# Fitting a minibinder to the surface of MSS4

On the guanine nucleotide exchange factor MSS4 from Protostomia, a 78-residue minibinder covers a hydrophobic patch formed by a helix and a strand, together with the polar and charged loops around it. Every structure and binding effect described here is predicted by computer rather than measured.

Target sequence: MAECDTKNDPSEQNDFSEDGKNRTKIFCERCSSLVLLPKSAMYCKSEFFMPHMKKKKEGLDSNGEKLSDFWKVGDMFTFENVGFCNTVDNIKYLVCADCEVGPIGWHDISDKTAYYIALDRVVHKD

Starting binder: QSRRELWLEHVRRHLAPDSPDEERILMESFDDAWAKHRGALESIKDPKELKAYLKIAVKDFMRLYFSRVDEYYARVNQ

Folding the sequences together gives this model.
Amino acid sequence: MAECDTKNDPSEQNDFSEDGKNRTKIFCERCSSLVLLPKSAMYCKSEFFMPHMKKKKEGLDSNGEKLSDFWKVGDMFTFENVGFCNTVDNIKYLVCADCEVGPIGWHDISDKTAYYIALDRVVHKD
Amino acid sequence: QSRRELWLEHVRRHLAPDSPDEERILMESFDDAWAKHRGALESIKDPKELKAYLKIAVKDFMRLYFSRVDEYYARVNQ
Repeated sequence: MAECDTKNDPSEQNDFSEDGKNRTKIFCERCSSLVLLPKSAMYCKSEFFMPHMKKKKEGLDSNGEKLSDFWKVGDMFTFENVGFCNTVDNIKYLVCADCEVGPIGWHDISDKTAYYIALDRVVHKD
Repeated sequence: QSRRELWLEHVRRHLAPDSPDEERILMESFDDAWAKHRGALESIKDPKELKAYLKIAVKDFMRLYFSRVDEYYARVNQ
């Protein structure tokens, strides 16, 4: 039988999407370094635990929040300026490579085609 | 501090090796990428141009590094 009568288009729930992709450039909120060019990532709704923002060298915070809105990138070389943290439970959290503050995103090492940037941890502007 | 040392520090901001084997692959890949890019990295004087070139060189290094890490794990998991 039909499972879902209605499906919310995630791109209709935010002003930063166009055709499911980021409409704007995406920047580090701390140092304004460019992270993604327009139309380089797909909007994705996926709940994921994100440690609170700290400098990479301070290690991951055990406290954090569950975020649900992400820009999905299929190739890490699409990023303009992203660095990786050490792997914890198959996850590499992502940081801005210029200021090394994060996590701004995450990557499951078992899925080489998926890298996620949290909408709530970056700045969208043209 | 030499341009090589500065670039290695820059490269390390992008990575966090999880094992001695990944660290070895990082350093081997860095040595190869340094040999390829050292002419430009040592000669560019304008800070803006150097920063722009560093971004290109880091991506080139990252491609080499992760390709070798993937190949390493594919081989040991056979």

Helix 3 of the binder lays M62, R63 and F66 against the target's M76, F77 and F84. The end of binder helix 1 and the following loop meet target K56, A97 and the stretch from F84 to T87. Each design is made from the best one so far, the incumbent, and compared with it.

## M62S

What happens when serine replaces the binder's M62 in helix 3?

Result: The design scores below the incumbent. Methionine lies against target F77 and F84, whereas serine reaches only F77, and a few contacts shift around binder residues 13 to 16. A short polar side chain probably leaves the aromatic patch underfilled.

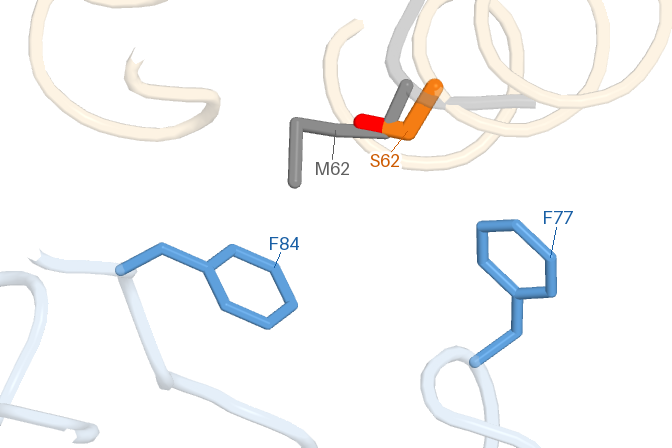
M62S with the old side chain in gray, the new one in orange, and target F77 and F84 in blue. These views use one predicted model apiece and draw its polar contacts as dashes; the text follows the consensus of the predictions, so the two can differ.

## M62Y

How does tyrosine fare at the same position?

Result: M62Y is predicted to weaken binding greatly. The binder can no longer be placed reliably, so its contacts are unknown. A rigid ring with a hydroxyl may fit poorly where flexible methionine settles against two target phenylalanines.

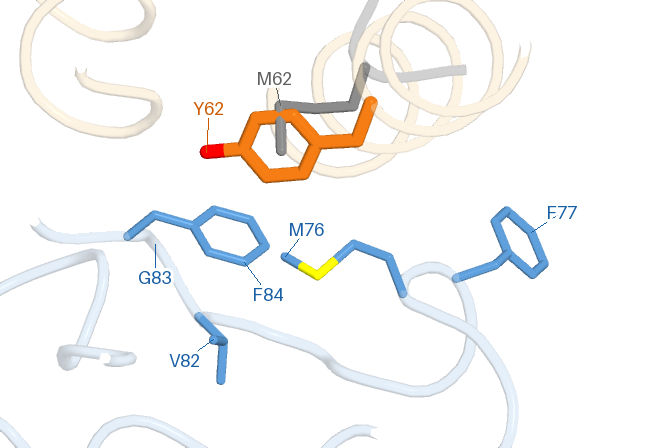
M62Y beside target M76, F77, V82, G83 and F84.

## K51V/F66Q

What follows from valine at 51 and glutamine at 66 in binder helix 3?

Result: The pair brings a large predicted loss and leaves the binding position uncertain. Binder K51 has no consistent partner in the incumbent, while F66 rests against target M76 and F84. Trading that ring for a polar amide is the likelier cause, though neither replacement is isolated.

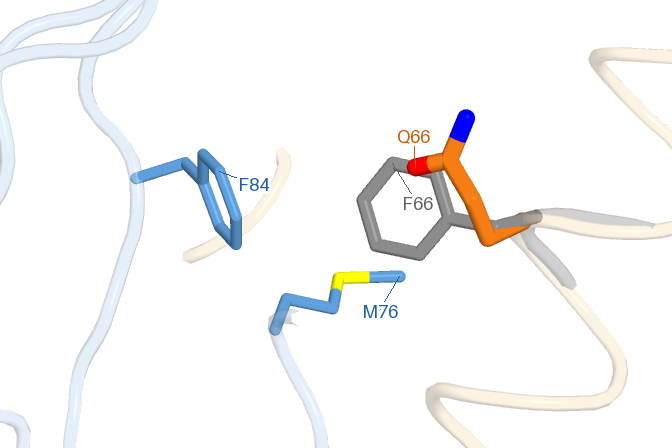
F66Q overlaid on the earlier pose, with target M76 and F84.

## K55D/F66Y

How does the binder respond to aspartate at 55 and tyrosine at 66 in that helix?

Result: It scores far below the incumbent, with no dependable model of the complex. Tyrosine may crowd target M76 and F84 with its hydroxyl. Aspartate, replacing a lysine that grazes target E80 and N81, may be repelled by E80. Either or both could be responsible.

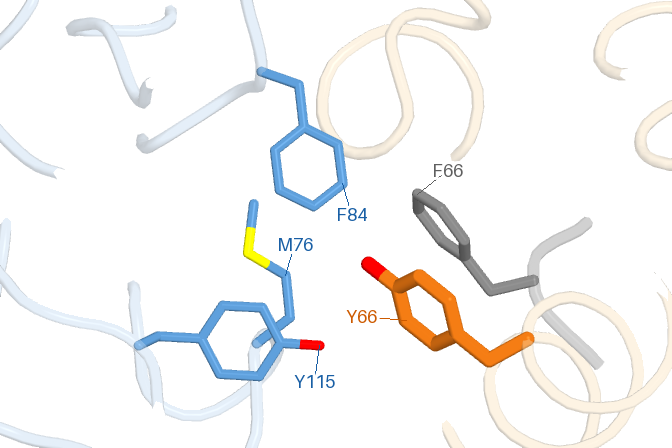
F66Y with target M76, F84 and Y115.

## F66A

What does alanine alone do at binder position 66?

Result: F66A is predicted to diminish binding sharply, and no trustworthy placement emerges. A methyl group cannot cover target M76 and F84 as phenylalanine does, which suggests that the ring is a hydrophobic anchor. The starting design remains the incumbent.

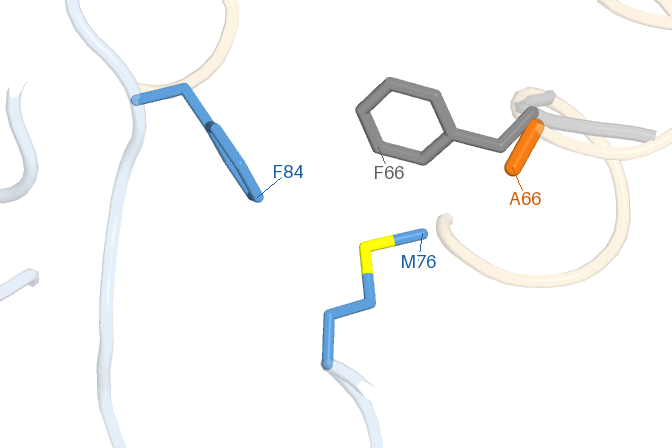
F66A overlaid on the earlier pose, with target M76 and F84.

## L54M

What comes of exchanging leucine for methionine at 54 in binder helix 3?

Result: L54M is predicted to strengthen binding and is carried forward in a new incumbent. Neither hydrophobic side chain touches the target consistently, so the contacts do not explain the gain.

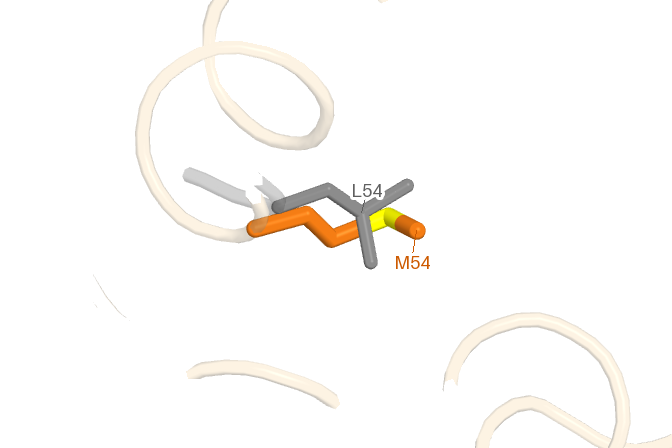
A close-up of L54M in the binder.

## R13D/M62K

What if binder helix 1 takes aspartate at 13 and helix 3 takes lysine at 62?

Result: The predicted loss is large, and the binder's placement is unreliable. In the incumbent, R13 lies against target A97 and E100 and hydrogen-bonds through its backbone to target K56. Aspartate could repel E100, while lysine would bring a charge to target F77 and F84. The two effects cannot be separated here.

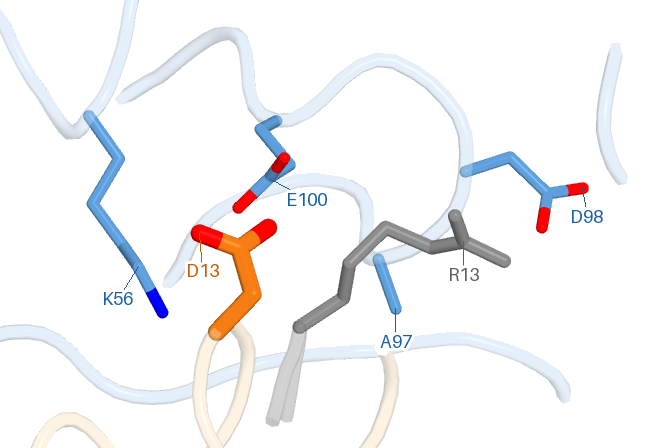
R13D overlaid on the earlier pose, with target K56, A97, D98 and E100.

## R13Y/R63F

How do aromatic rings compare with the binder's arginines at 13 and 63?

Result: This design scores far below the incumbent. Y13 keeps the backbone bond to target K56 and contact with E100, but leaves A97 to lean on target K56 and K57, bonding to the latter's backbone. F63 touches target F77 as arginine does. Elsewhere, binder H14 and A16 gain hydrogen bonds while L15 and K59 lose them. These mixed changes offer no clear explanation, although removing a positive charge near target E100 may contribute.

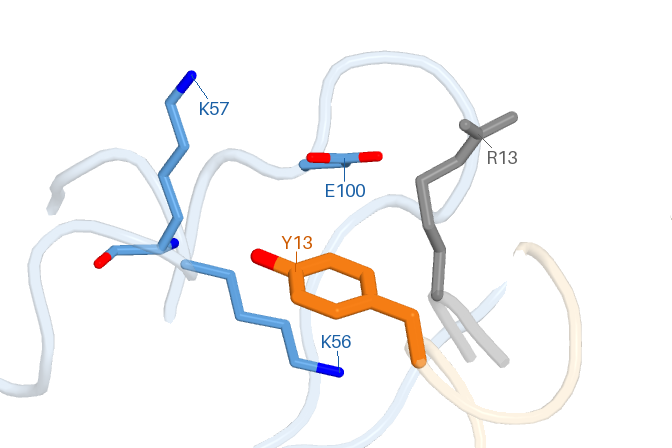
R13Y with target K56, K57 and E100, the old binder overlaid on the new pose.

## P17R/D70N

What is the effect of arginine at 17 in the binder's loop with asparagine at 70 in helix 3?

Result: Together they are predicted to weaken binding greatly. The backbone bond from P17 to target N86 gives way to a glancing contact, and neutral N70 only brushes target K112, where aspartate forms a salt bridge. Binder A16 and D18 also lose their bonds to N86, and binder R13 its bond to target K56. Proline may hold the loop in shape, but the missing salt bridge could matter too.

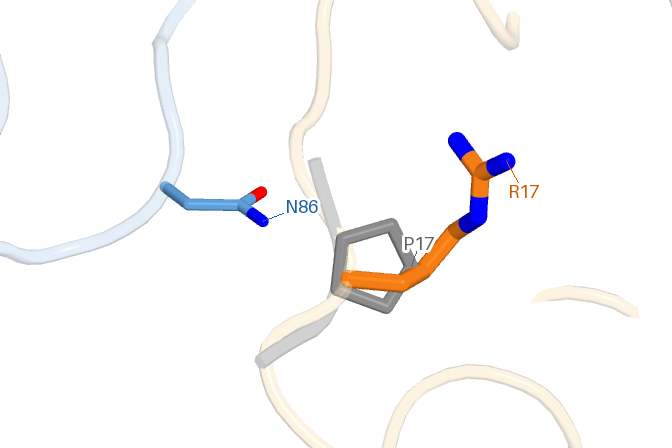
P17R beside target N86.

## H14R

How does arginine serve in place of H14, at the end of binder helix 1?

Result: A large predicted loss follows, with no reliable arrangement of the two proteins. H14 sits against target A97 and makes a backbone-to-backbone hydrogen bond with target F84. The longer, charged arginine may not fit where the main chains come so close.

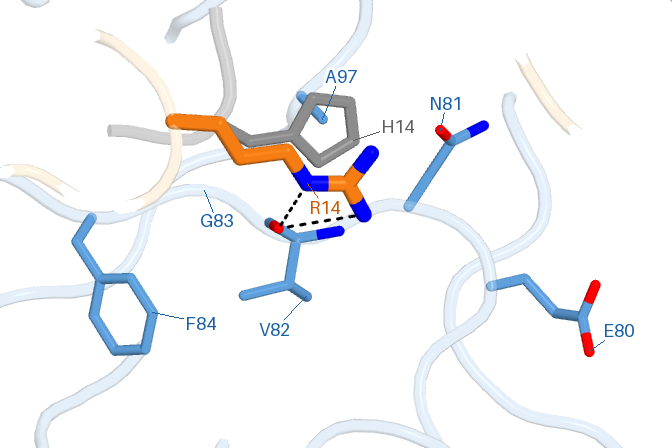
H14R with target E80 through F84 and A97.

## R63V

What happens when valine replaces R63 in binder helix 3?

Result: Predicted binding is about unchanged, and the incumbent keeps its arginine. Both side chains lie against target F77, suggesting that in this sequence a small nonpolar group can stand in for arginine's hydrocarbon stem.

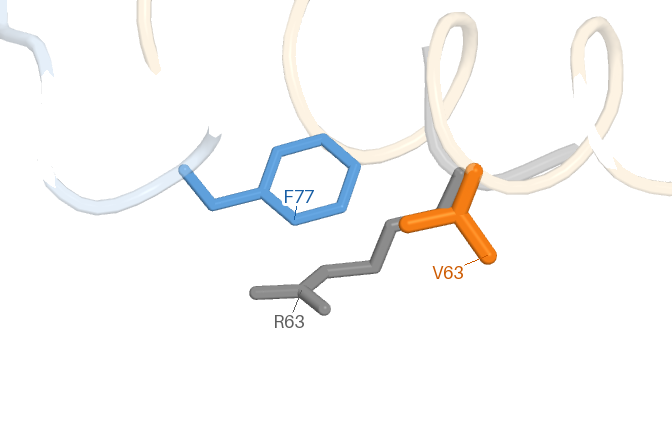
R63V beside target F77.

## G39N

What does asparagine do in place of G39 in binder helix 2?

Result: The design scores above the incumbent and succeeds it, carrying both G39N and L54M. Position 39 has no regular target contact before or after. Replacing flexible glycine might affect the binder's own shape, but the interface supplies no explanation.

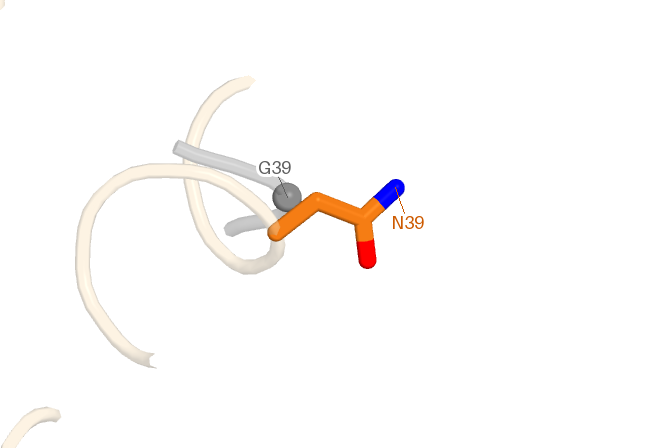
A close-up of G39N in the binder.

## K59M

How does methionine compare with lysine at 59 in binder helix 3?

Result: K59M is predicted to diminish binding and is not kept. Lysine hydrogen-bonds to the backbone of target F77, whereas methionine merely rests against that residue. Binder K55 gains a salt bridge with target E80, which apparently does not make up for the missing amino group.

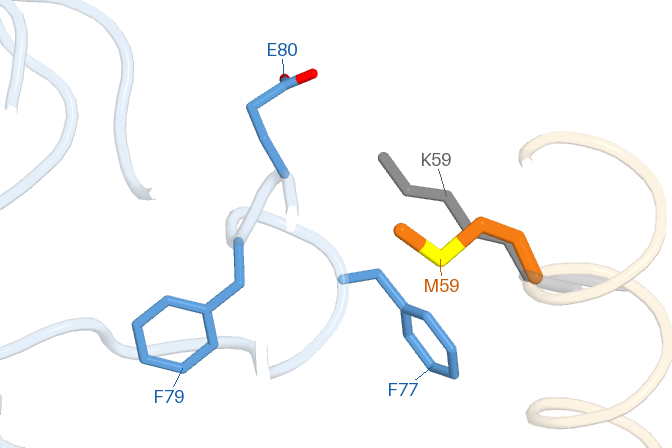
K59M with target F77, F79 and E80.

## A16I/D18W

What if the binder's loop takes isoleucine at 16 and tryptophan at 18?

Result: The design scores far below the incumbent and cannot be positioned with confidence. A16 fits against target C85 and N86, while D18 hydrogen-bonds to target N86 and T87 and pairs with the charge of K92. Added bulk at either position, or removal of the carboxylate, could disrupt this polar network.

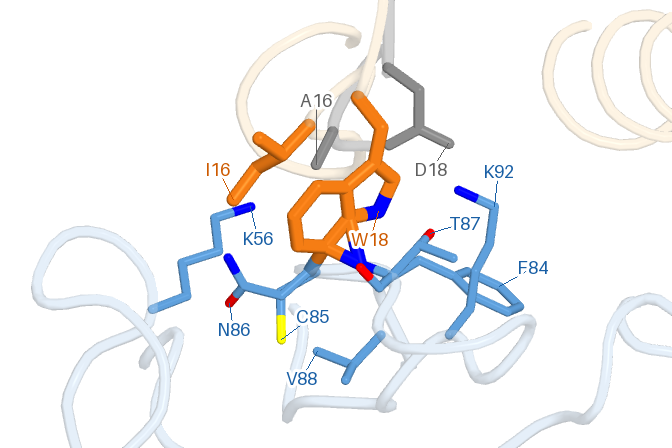
A16I and D18W with target K56, F84 through V88, and K92.

## R63V in the presence of G39N

How does valine at 63 fare now that the binder carries N39?

Result: This time R63V gives a large predicted loss. Arginine still touches target F77 in the incumbent, but the valine design has no dependable placement. The contacts do not explain the difference from the earlier outcome, so tolerance of valine looks uncertain or dependent on the surrounding sequence. R63 stays.

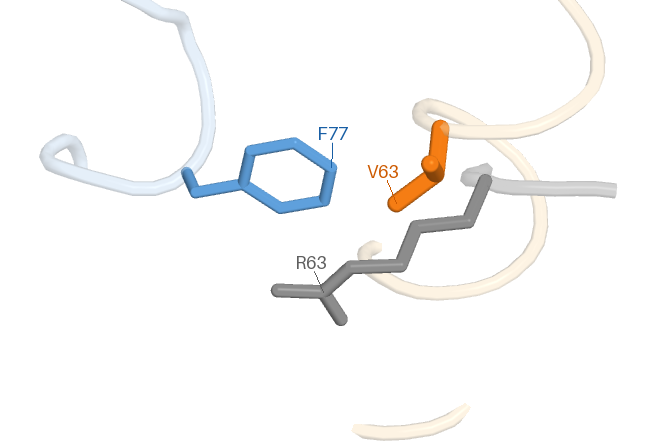
R63V with target F77.

## L15V/K55N

What comes of valine at 15 in the binder's loop and asparagine at 55 in helix 3?

Result: The pair brings a predicted gain, and both replacements enter the incumbent. V15 keeps leucine's backbone bond to target K56. N55 hydrogen-bonds to target N81, which lysine only grazes, and binder K59 gains packing against target F77. The shorter amide may suit N81 better, though neither replacement can be credited alone.

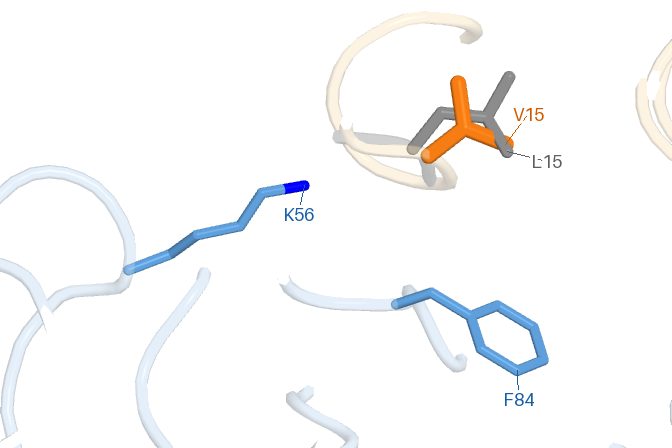
L15V with target K56 and F84.

## R12D

What does reversing the charge at 12 in binder helix 1 do?

Result: R12D scores about level with the incumbent and is not adopted. Both residues bond to target K56 through the backbone, which probably explains why the side chain makes little difference.

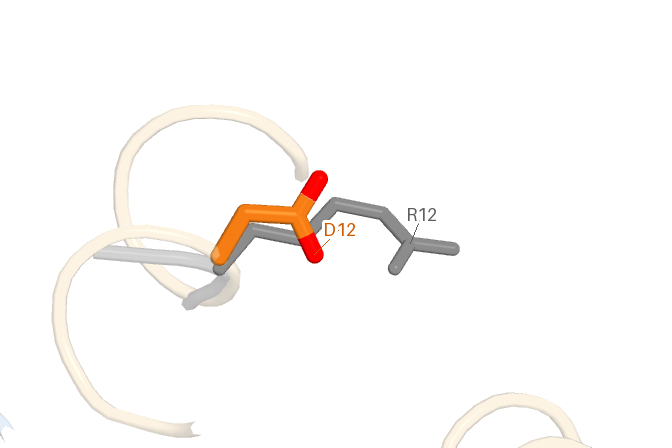
A close-up of R12D in the binder.

## L15V/G39N/L54M/K55N

The best design overall carries these four replacements and is predicted to bind far more strongly than the start, with a confidently modelled interface.

Final binder: QSRRELWLEHVRRHVAPDSPDEERILMESFDDAWAKHRNALESIKDPKELKAYMNIAVKDFMRLYFSRVDEYYARVNQ

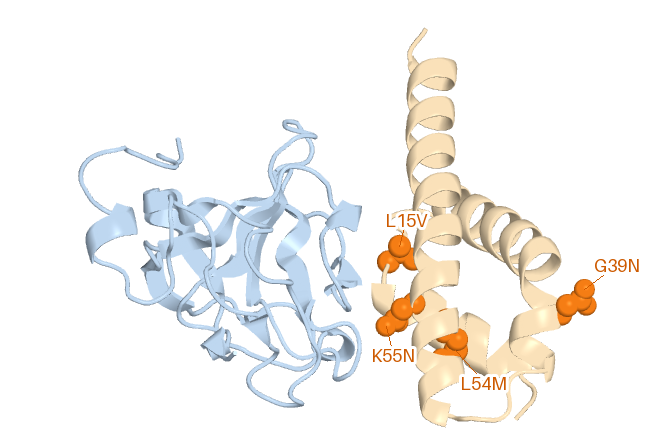
The final complex, with the target in pale blue, the binder in pale orange and side chains that differ from the start as orange spheres.

## What does MSS4 want from a binder?

The predictions favor hydrophobic cover for target M76, F77 and F84, supplied by flexible methionine at binder position 62 and phenylalanine at 66. Serine or tyrosine at 62 and alanine at 66 each bring a predicted loss. Beside them, lysine is preferred to methionine at 59, and arginine is safer than valine at 63.

Along the target's strand and loops, they favor keeping binder R13 near target E100, H14 against the strand, small A16, rigid P17, and acidic D18 facing target K92. Binder D70 similarly offers an acid to target K112. Designs that add bulk or alter charge at these positions score far lower, although only H14 is tested alone. Binder positions 12 and 15 bond through the backbone and accept the replacements tried.

Predicted gains come with N55, whose amide meets target N81, paired with V15, and with M54 and N39, which lack steady target contacts. Overall, the predictions favor preserving the hydrophobic center and the loop's hydrogen bonds while varying the positions around them.